Lecture notes: a nanobody against an ester cyclase, edit by edit

The target was an ester cyclase from Dehalococcoidia bacterium, an enzyme; the sequence used may be only one domain of it. The binder was a nanobody, a single antibody domain that reaches its target mainly through three loops, CDR1, CDR2 and CDR3. Residues are numbered straight along each chain as shown, not by an antibody scheme.

Target sequence: MSSVEENIEVVRRLEEVFNQGNFEILQELITPDYVLHEINQDFIGQEGLKRLVNHLRIPFPDYHQTIEKILGEGDMVVIFYTIRGTFKNELMGIPPTGKQFELNEAVLSRFENGKQAEVWVYYDTLTFYRQLGINPPDIKPI

Starting binder sequence: QVQLVESGGGLVQPGRSLRLSCAASGYLGLFTEMAWYRQAPGKQRELVASIFGKGDINYADSVKGRFTISRDNGKNTVYLQMNSLKPEDTAVYYCNVGNGRYWGQGTQVTVSS

The site on the target was mixed. Target loop residues Glu38 to Gln41 and the neighbouring Asp42 offered polar groups and negative charge. Target Arg51 and His55 sat on a helix, with Glu90 on a loop nearby. Between them lay greasy surface from target Leu56, Leu91, Met92 and Phe128, with Tyr129 alongside.

The starting binder met this surface with all three loops. From CDR1, Tyr27, Leu30 and Phe31 lay against the target, and Glu33 formed a salt bridge with target Arg51. From CDR2, Phe52 sat among target Phe43, Arg51, His55 and Met92, while Lys54 and Asp56 paired with target Glu90 and Arg51. From CDR3, Arg101 formed a salt bridge with target Asp42.

No laboratory measurements went into these notes: the structures and the binding outcomes alike are computer predictions. Each trial was compared with the best design so far, called the parent. Where edits came together, the outcome belongs to the set.

Trial 1 combined T32F, K54F and G98F. In the parent, Thr32 had slight contact with the target, Lys54 held a salt bridge with target Glu90, and Gly98 made a backbone-to-backbone hydrogen bond with target Asp42. Together, T32F, K54F and G98F gave a worse binder by prediction, so the parent stayed. Phe32 now lay against target Met92, Phe54 against Glu90, Leu91 and Met92, and Phe98 against Asn40. A likely reason is that phenylalanine has no charge with which to answer Glu90.

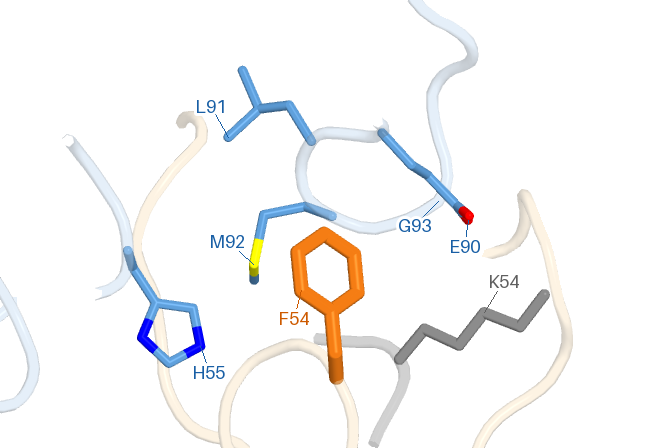
Close-up of K54F, with the old side chain in gray, the new one in orange and target residues His55, Glu90, Leu91, Met92 and Gly93 in blue. Throughout, dashed lines are the polar contacts of just the one model drawn; the text goes by what most predictions agree on, which may be fewer bonds.

Trial 2 combined T32V and D56E. Thr32 still had only slight contact, and Asp56 made a salt bridge with target Arg51 and a hydrogen bond to target His55. With T32V and D56E on the binder, predicted binding was up versus the parent, and this design became the new parent. Val32 rested against target Asn40, and Glu56 kept both of the contacts Asp56 had made. Glutamate carries the same negative charge as aspartate, which probably explains why the pairing with Arg51 survived; the contacts do not show clearly where the gain came from.

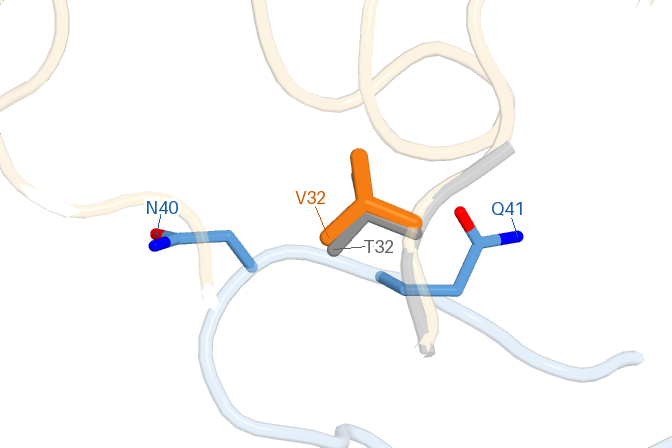
Close-up of T32V, with target residues Asn40 and Gln41 drawn.

Trial 3 combined G29Y, F52W and G98R. Gly29 touched target Tyr129 only lightly, Phe52 sat among Phe43, Arg51, His55 and Met92, and Gly98 made its backbone hydrogen bond with Asp42. This binder, once evaluated, was predicted to bind far more weakly than the parent, which was kept. Trp52 held on to Phe43 and His55 and gained a hydrogen bond to His55, but lost its packing against Arg51 and Met92. Arg98 made little contact, and the backbone bond to Asp42 was gone. Tryptophan is larger than phenylalanine, and it may have fitted this spot less well.

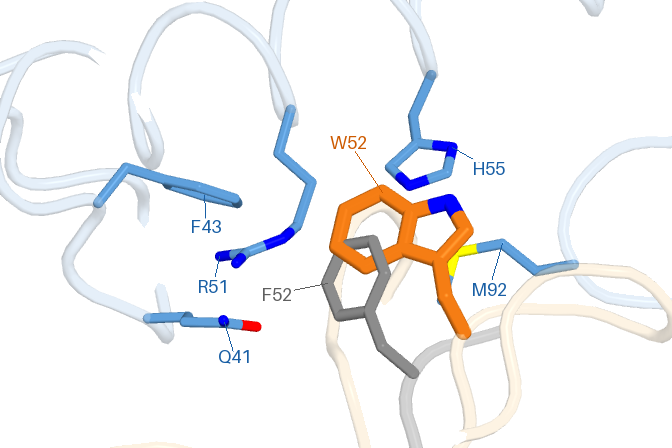
Close-up of F52W, with target residues Gln41, Phe43, Arg51, His55 and Met92 drawn.

Trial 4 combined L30A and V97S. Leu30 lay against target Phe128 and Tyr129, while Val97 only grazed Asn40. The predicted binding call for L30A with V97S against the target was a loss, and a large one; the parent stood. Ala30 had only slight contact with Met92 and Tyr129, and Ser97 had no lasting contact. Alanine is much smaller than leucine, so a shortage of greasy surface against Phe128 is a reasonable inference.

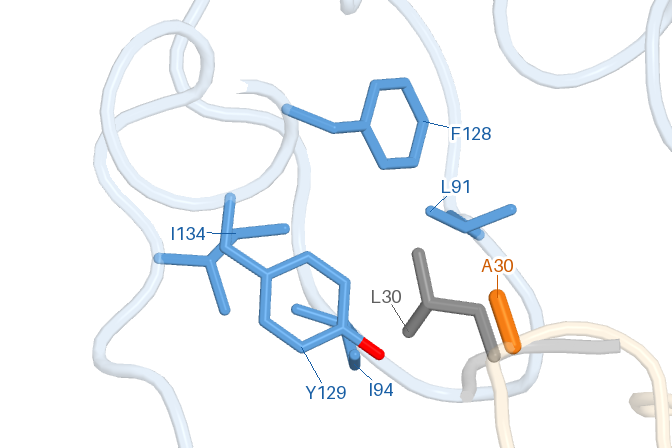
Close-up of L30A, with target residues Leu91, Ile94, Phe128, Tyr129 and Ile134 drawn.

Trial 5 combined Y27R and N99L. Tyr27 lay against target Thr125 and Tyr129, with a hydrogen bond to Tyr129 and another from its backbone to Asn40. The Asn99 side chain bonded to the backbone of Asp42. Y27R with N99L: a worse binder, by prediction, and not carried forward. Arg27 moved to target Ile139, and Leu99 lay against target Gln41. Leucine is greasy and glutamine polar, so that second pairing was probably a poor match.

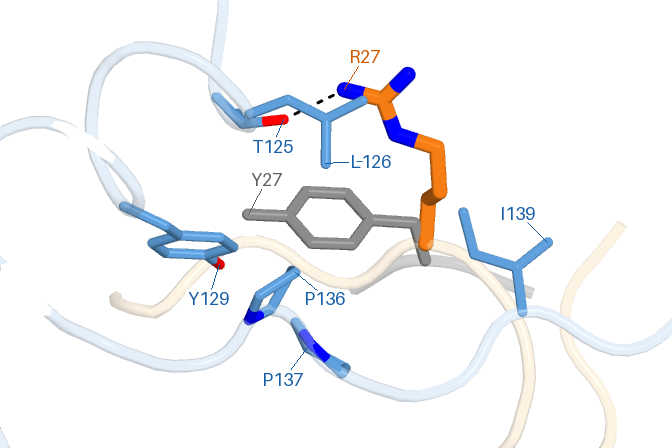
Close-up of Y27R, with target residues Thr125, Leu126, Tyr129, Pro136, Pro137 and Ile139 drawn.

Trial 6 combined G26D and F52L. Gly26 brushed target Ile139 and Lys140, and Phe52 filled its usual place among Phe43, Arg51, His55 and Met92. With G26D and F52L on the binder, predicted binding was far down versus the parent, which remained in place. Leu52 kept His55 and Met92 but lost Phe43 and Arg51, and Asp26 made little contact. Leucine is smaller than phenylalanine and not aromatic, which may be why it covered less of the target.

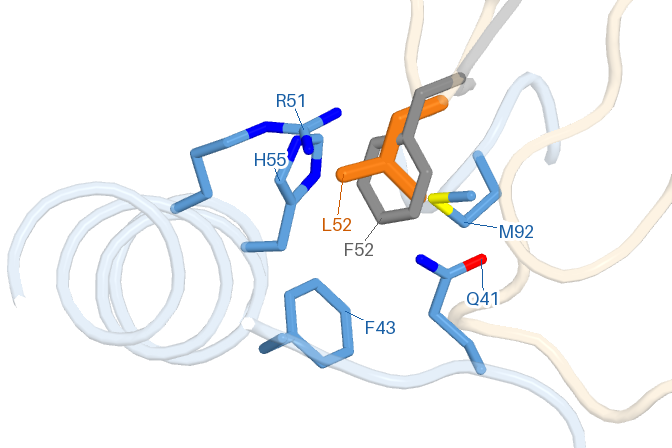
Close-up of F52L, with target residues Gln41, Phe43, Arg51, His55 and Met92 drawn.

Trial 7 combined Y27K, L28E and G98D. Tyr27 had the contacts described in trial 5, the backbone of Leu28 bonded to target Asn40, and Gly98 made its backbone bond with Asp42. This binder was predicted to bind far more weakly than the parent, so the parent stayed. The model could not place it reliably, so there are no new contacts to read. One possible reason is that aspartate puts a side chain at position 98, where glycine has none.

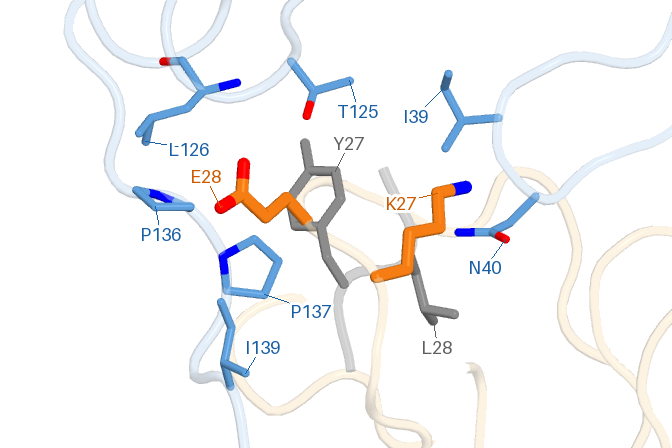
Close-up of Y27K and L28E, with the variant laid onto the earlier design's pose and target residues Ile39, Asn40, Thr125, Leu126, Pro136, Pro137 and Ile139 drawn.

Trial 8 combined Y27D, L28W and L30I. The parent had Tyr27 against Thr125 and Tyr129, Leu28 bonding to Asn40 through its backbone, and Leu30 against Phe128 and Tyr129. The predicted binding call for the three edits against the target was a loss, and the parent was kept. Asp27 kept only the backbone bond to Asn40. Trp28 found target Pro137, and Ile30 added Leu91 to the contacts leucine had made. Two of the three positions gained packing, so the contacts alone do not explain the result.

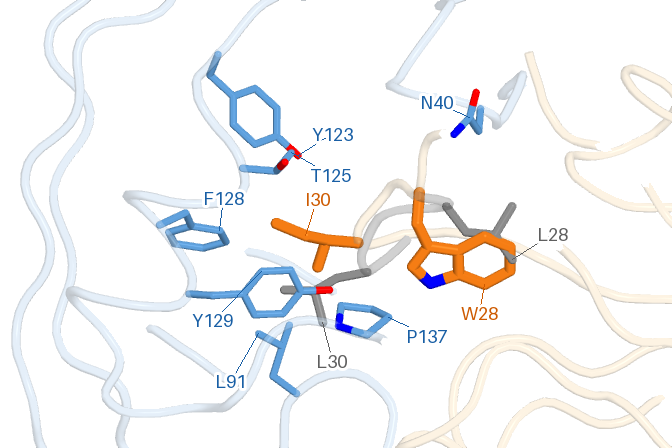
Close-up of L30I and L28W, with target residues Asn40, Leu91, Tyr123, Thr125, Phe128, Tyr129 and Pro137 drawn.

Trial 9 combined G26Y, L28I and F31N. Gly26 had slight contact, Leu28 its backbone bond, and Phe31 lay against target His55, Leu56, Leu91 and Met92. G26Y, L28I and F31N: a worse binder, by prediction, and set aside. Ile28 kept the backbone bond to Asn40, Tyr26 found no lasting contact, and Asn31 had only slight contact with Gln41, Phe43 and Met92. Asparagine is small and polar, probably a poor replacement for phenylalanine beside greasy Leu56 and Leu91.

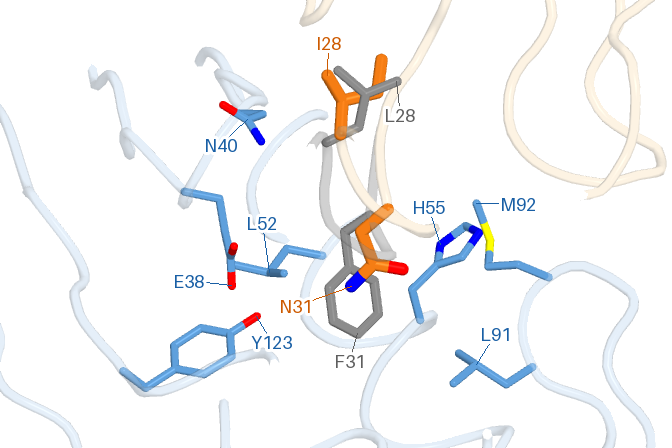
Close-up of F31N and L28I, with target residues Glu38, Asn40, Leu52, His55, Leu91, Met92 and Tyr123 drawn.

Trial 10 combined G53V and R101Q. Gly53 had slight contact with Met92. Arg101 lay against Asn40, formed a salt bridge with Asp42, and bonded through its side chain to the backbones of Glu38 and Gln41. With G53V and R101Q on the binder, predicted binding was far down versus the parent, which stood. No dependable placement came from the model. Glutamine is uncharged and cannot form a salt bridge with Asp42, a likely part of the loss.

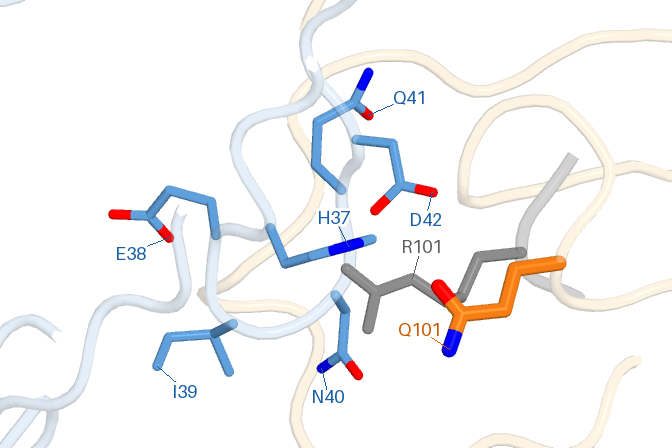
Close-up of R101Q, with the variant laid onto the earlier design's pose and target residues His37, Glu38, Ile39, Asn40, Gln41 and Asp42 drawn.

Trial 11 combined G53L and R101V, at the same two positions and with the same parent contacts at stake. This binder was predicted to bind far more weakly than the parent, and was dropped. Again the model gave no placement to trust. Valine is greasy and uncharged, so it could not replace arginine's salt bridge either.

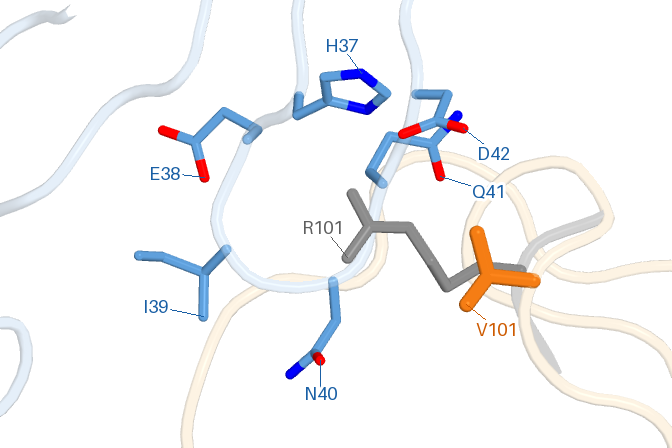
Close-up of R101V, with the variant laid onto the earlier design's pose and target residues His37, Glu38, Ile39, Asn40, Gln41 and Asp42 drawn.

Trial 12 combined E33D, E56W and R101Y. Glu33 made a salt bridge with Arg51 and a backbone bond to Gln41, Glu56 paired with Arg51 and bonded to His55, and Arg101 had its contacts around Asp42. The predicted binding call for this set against the target was a large loss, and the parent stayed. Asp33 kept its salt bridge and gained contact with Gln41. Trp56 lay against His55, and Tyr101 formed a hydrogen bond to Asp42. Neither Trp56 nor Tyr101 is charged, so two salt bridges were lost, a plausible cause.

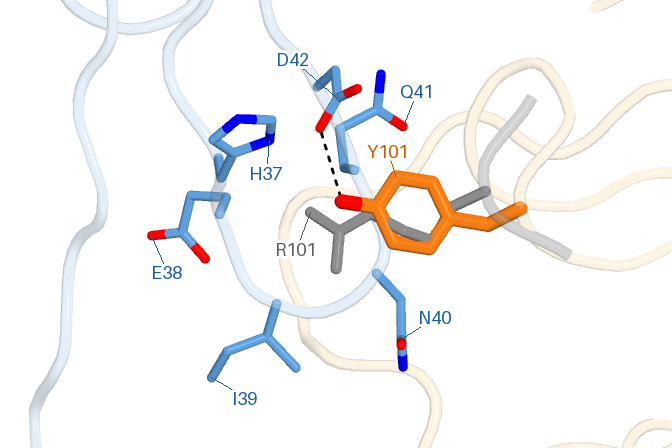
Close-up of R101Y, with target residues His37, Glu38, Ile39, Asn40, Gln41 and Asp42 drawn.

Trial 13 combined Y27F, L30M and F31H. All three old residues lay against the target: Tyr27 on Thr125 and Tyr129, Leu30 on Phe128 and Tyr129, Phe31 on His55, Leu56, Leu91 and Met92. Y27F, L30M and F31H: a far worse binder, by prediction, so the parent was kept. The pose was too uncertain to read contacts from. Histidine is more polar than phenylalanine, which may have suited the greasy surface under position 31 poorly.

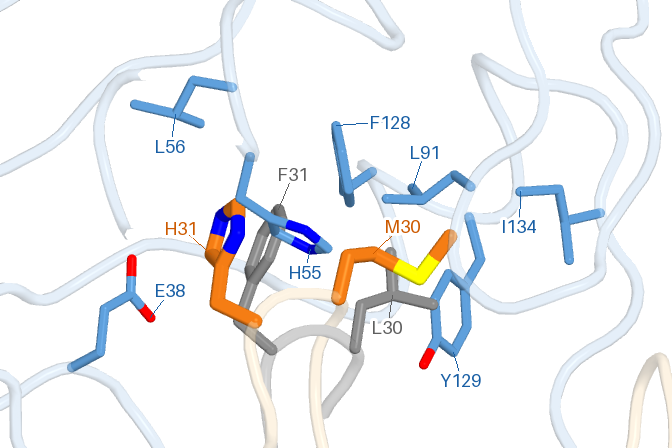
Close-up of F31H and L30M, with target residues Glu38, His55, Leu56, Leu91, Phe128, Tyr129 and Ile134 drawn.

Trial 14 combined V32A, F52I and N99T. Val32 lay against Asn40, Phe52 sat among its four target neighbours, and the Asn99 side chain bonded to the backbone of Asp42. With these edits on the binder, predicted binding was far down versus the parent, which stayed. Here too the model settled on no trustworthy pose. Isoleucine is smaller than phenylalanine and lacks its aromatic ring, so it may have filled position 52 less well.

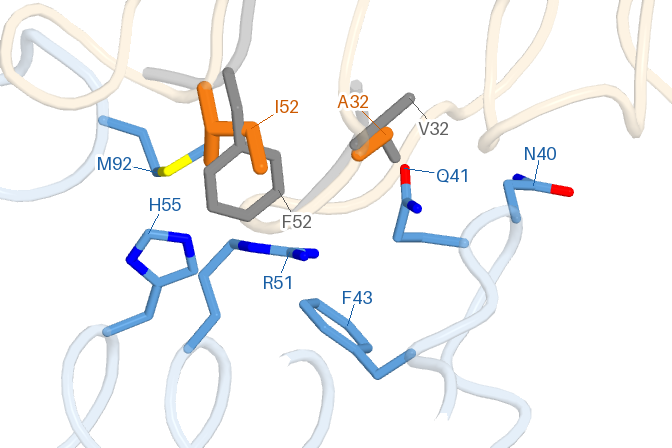
Close-up of F52I and V32A, with target residues Asn40, Gln41, Phe43, Arg51, His55 and Met92 drawn.

Trial 15 combined Y27Q, G29S and N99Q. Tyr27 had its contacts with Asn40, Thr125 and Tyr129, Gly29 only grazed Tyr129, and Asn99 bonded to the backbone of Asp42. This binder was predicted to bind more strongly than the parent, and it became the new parent. Gln27 kept just the backbone bond to Asn40, and Gln99 lay against Gln41. Ser29 formed hydrogen bonds to Glu38 and Tyr123 and rested against Ile39. The salt bridge from Glu33 to Arg51 was lost. Serine's small polar side chain, which glycine lacks, probably helped, though the trial does not isolate it.

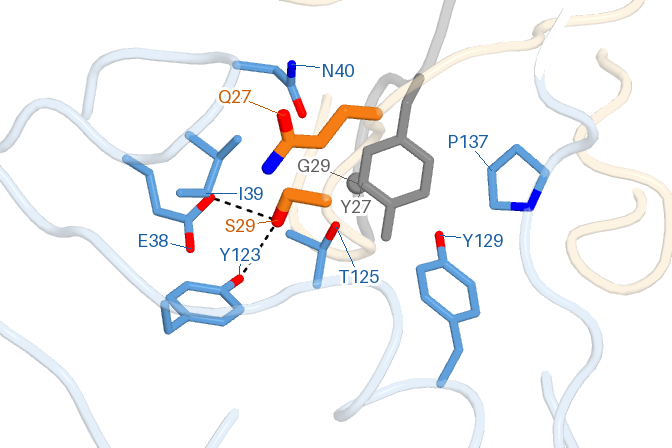
Close-up of Y27Q and G29S, with target residues Glu38, Ile39, Asn40, Tyr123, Thr125, Tyr129 and Pro137 drawn.

Trial 16 combined G53M and R101K. Gly53 had slight contact with His55 and Met92, and Arg101 lay against Asn40 and Gln41 with its salt bridge to Asp42. The predicted binding call for G53M with R101K against the target was a large loss, and the parent was kept. Met53 gained packing against His55, Leu91 and Met92, but Lys101 only skimmed Ile39 and Asn40. Lysine is positively charged too, yet the modelled salt bridge was gone, which probably outweighed the new packing.

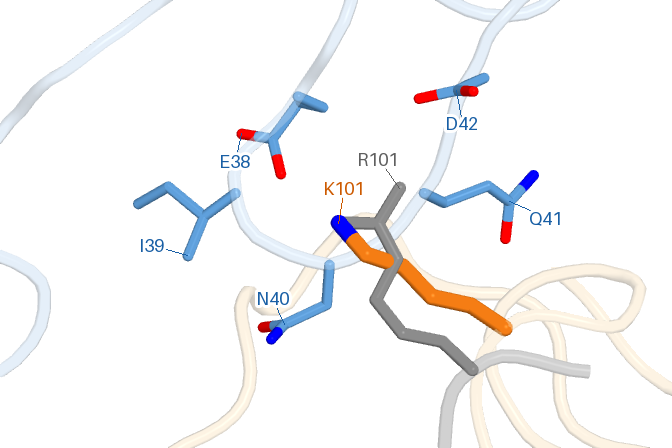
Close-up of R101K, with target residues Glu38, Ile39, Asn40, Gln41 and Asp42 drawn.

The best design overall was therefore the one from trial 15. It differed from the start by Y27Q, G29S, T32V, D56E and N99Q, and was predicted to bind far better than the start.

Final binder sequence: QVQLVESGGGLVQPGRSLRLSCAASGQLSLFVEMAWYRQAPGKQRELVASIFGKGEINYADSVKGRFTISRDNGKNTVYLQMNSLKPEDTAVYYCNVGQGRYWGQGTQVTVSS

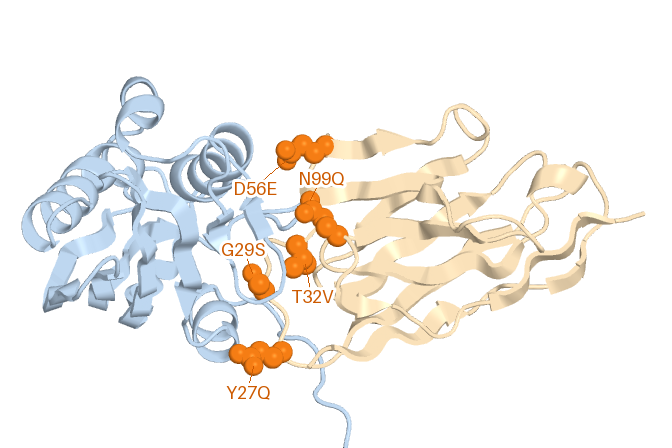
The whole final complex, with the target in pale blue, the binder in pale orange and the side chains that differ from the start as orange spheres.

What does this target want from a binder? The predictions favor arginine at position 101, facing target Asp42: glutamine, valine, tyrosine and lysine all came with large losses, though always beside other edits. They favor phenylalanine at position 52, where tryptophan, leucine and isoleucine all fared far worse in company, and at position 31, where asparagine and histidine also lost. Leucine at position 30 suits the greasy patch; alanine, isoleucine and methionine all sat in losing sets.

For charge, the predictions favor an acid at position 56 to meet Arg51, with glutamate in the best design, and lysine at 54 to meet Glu90. Small or neutral polar residues did well in CDR1, with serine at 29 and glutamine at 27, while arginine, lysine and aspartate at 27 appeared only in losing sets. Valine at 32 and glutamine at 99 also belong to the best design, though neither was tested alone.

The predictions advise against side chains at position 98, where phenylalanine, arginine and aspartate each replaced glycine in a losing set. Larger residues at 53 lost as well, but always alongside a change to Arg101, so the blame there remains open.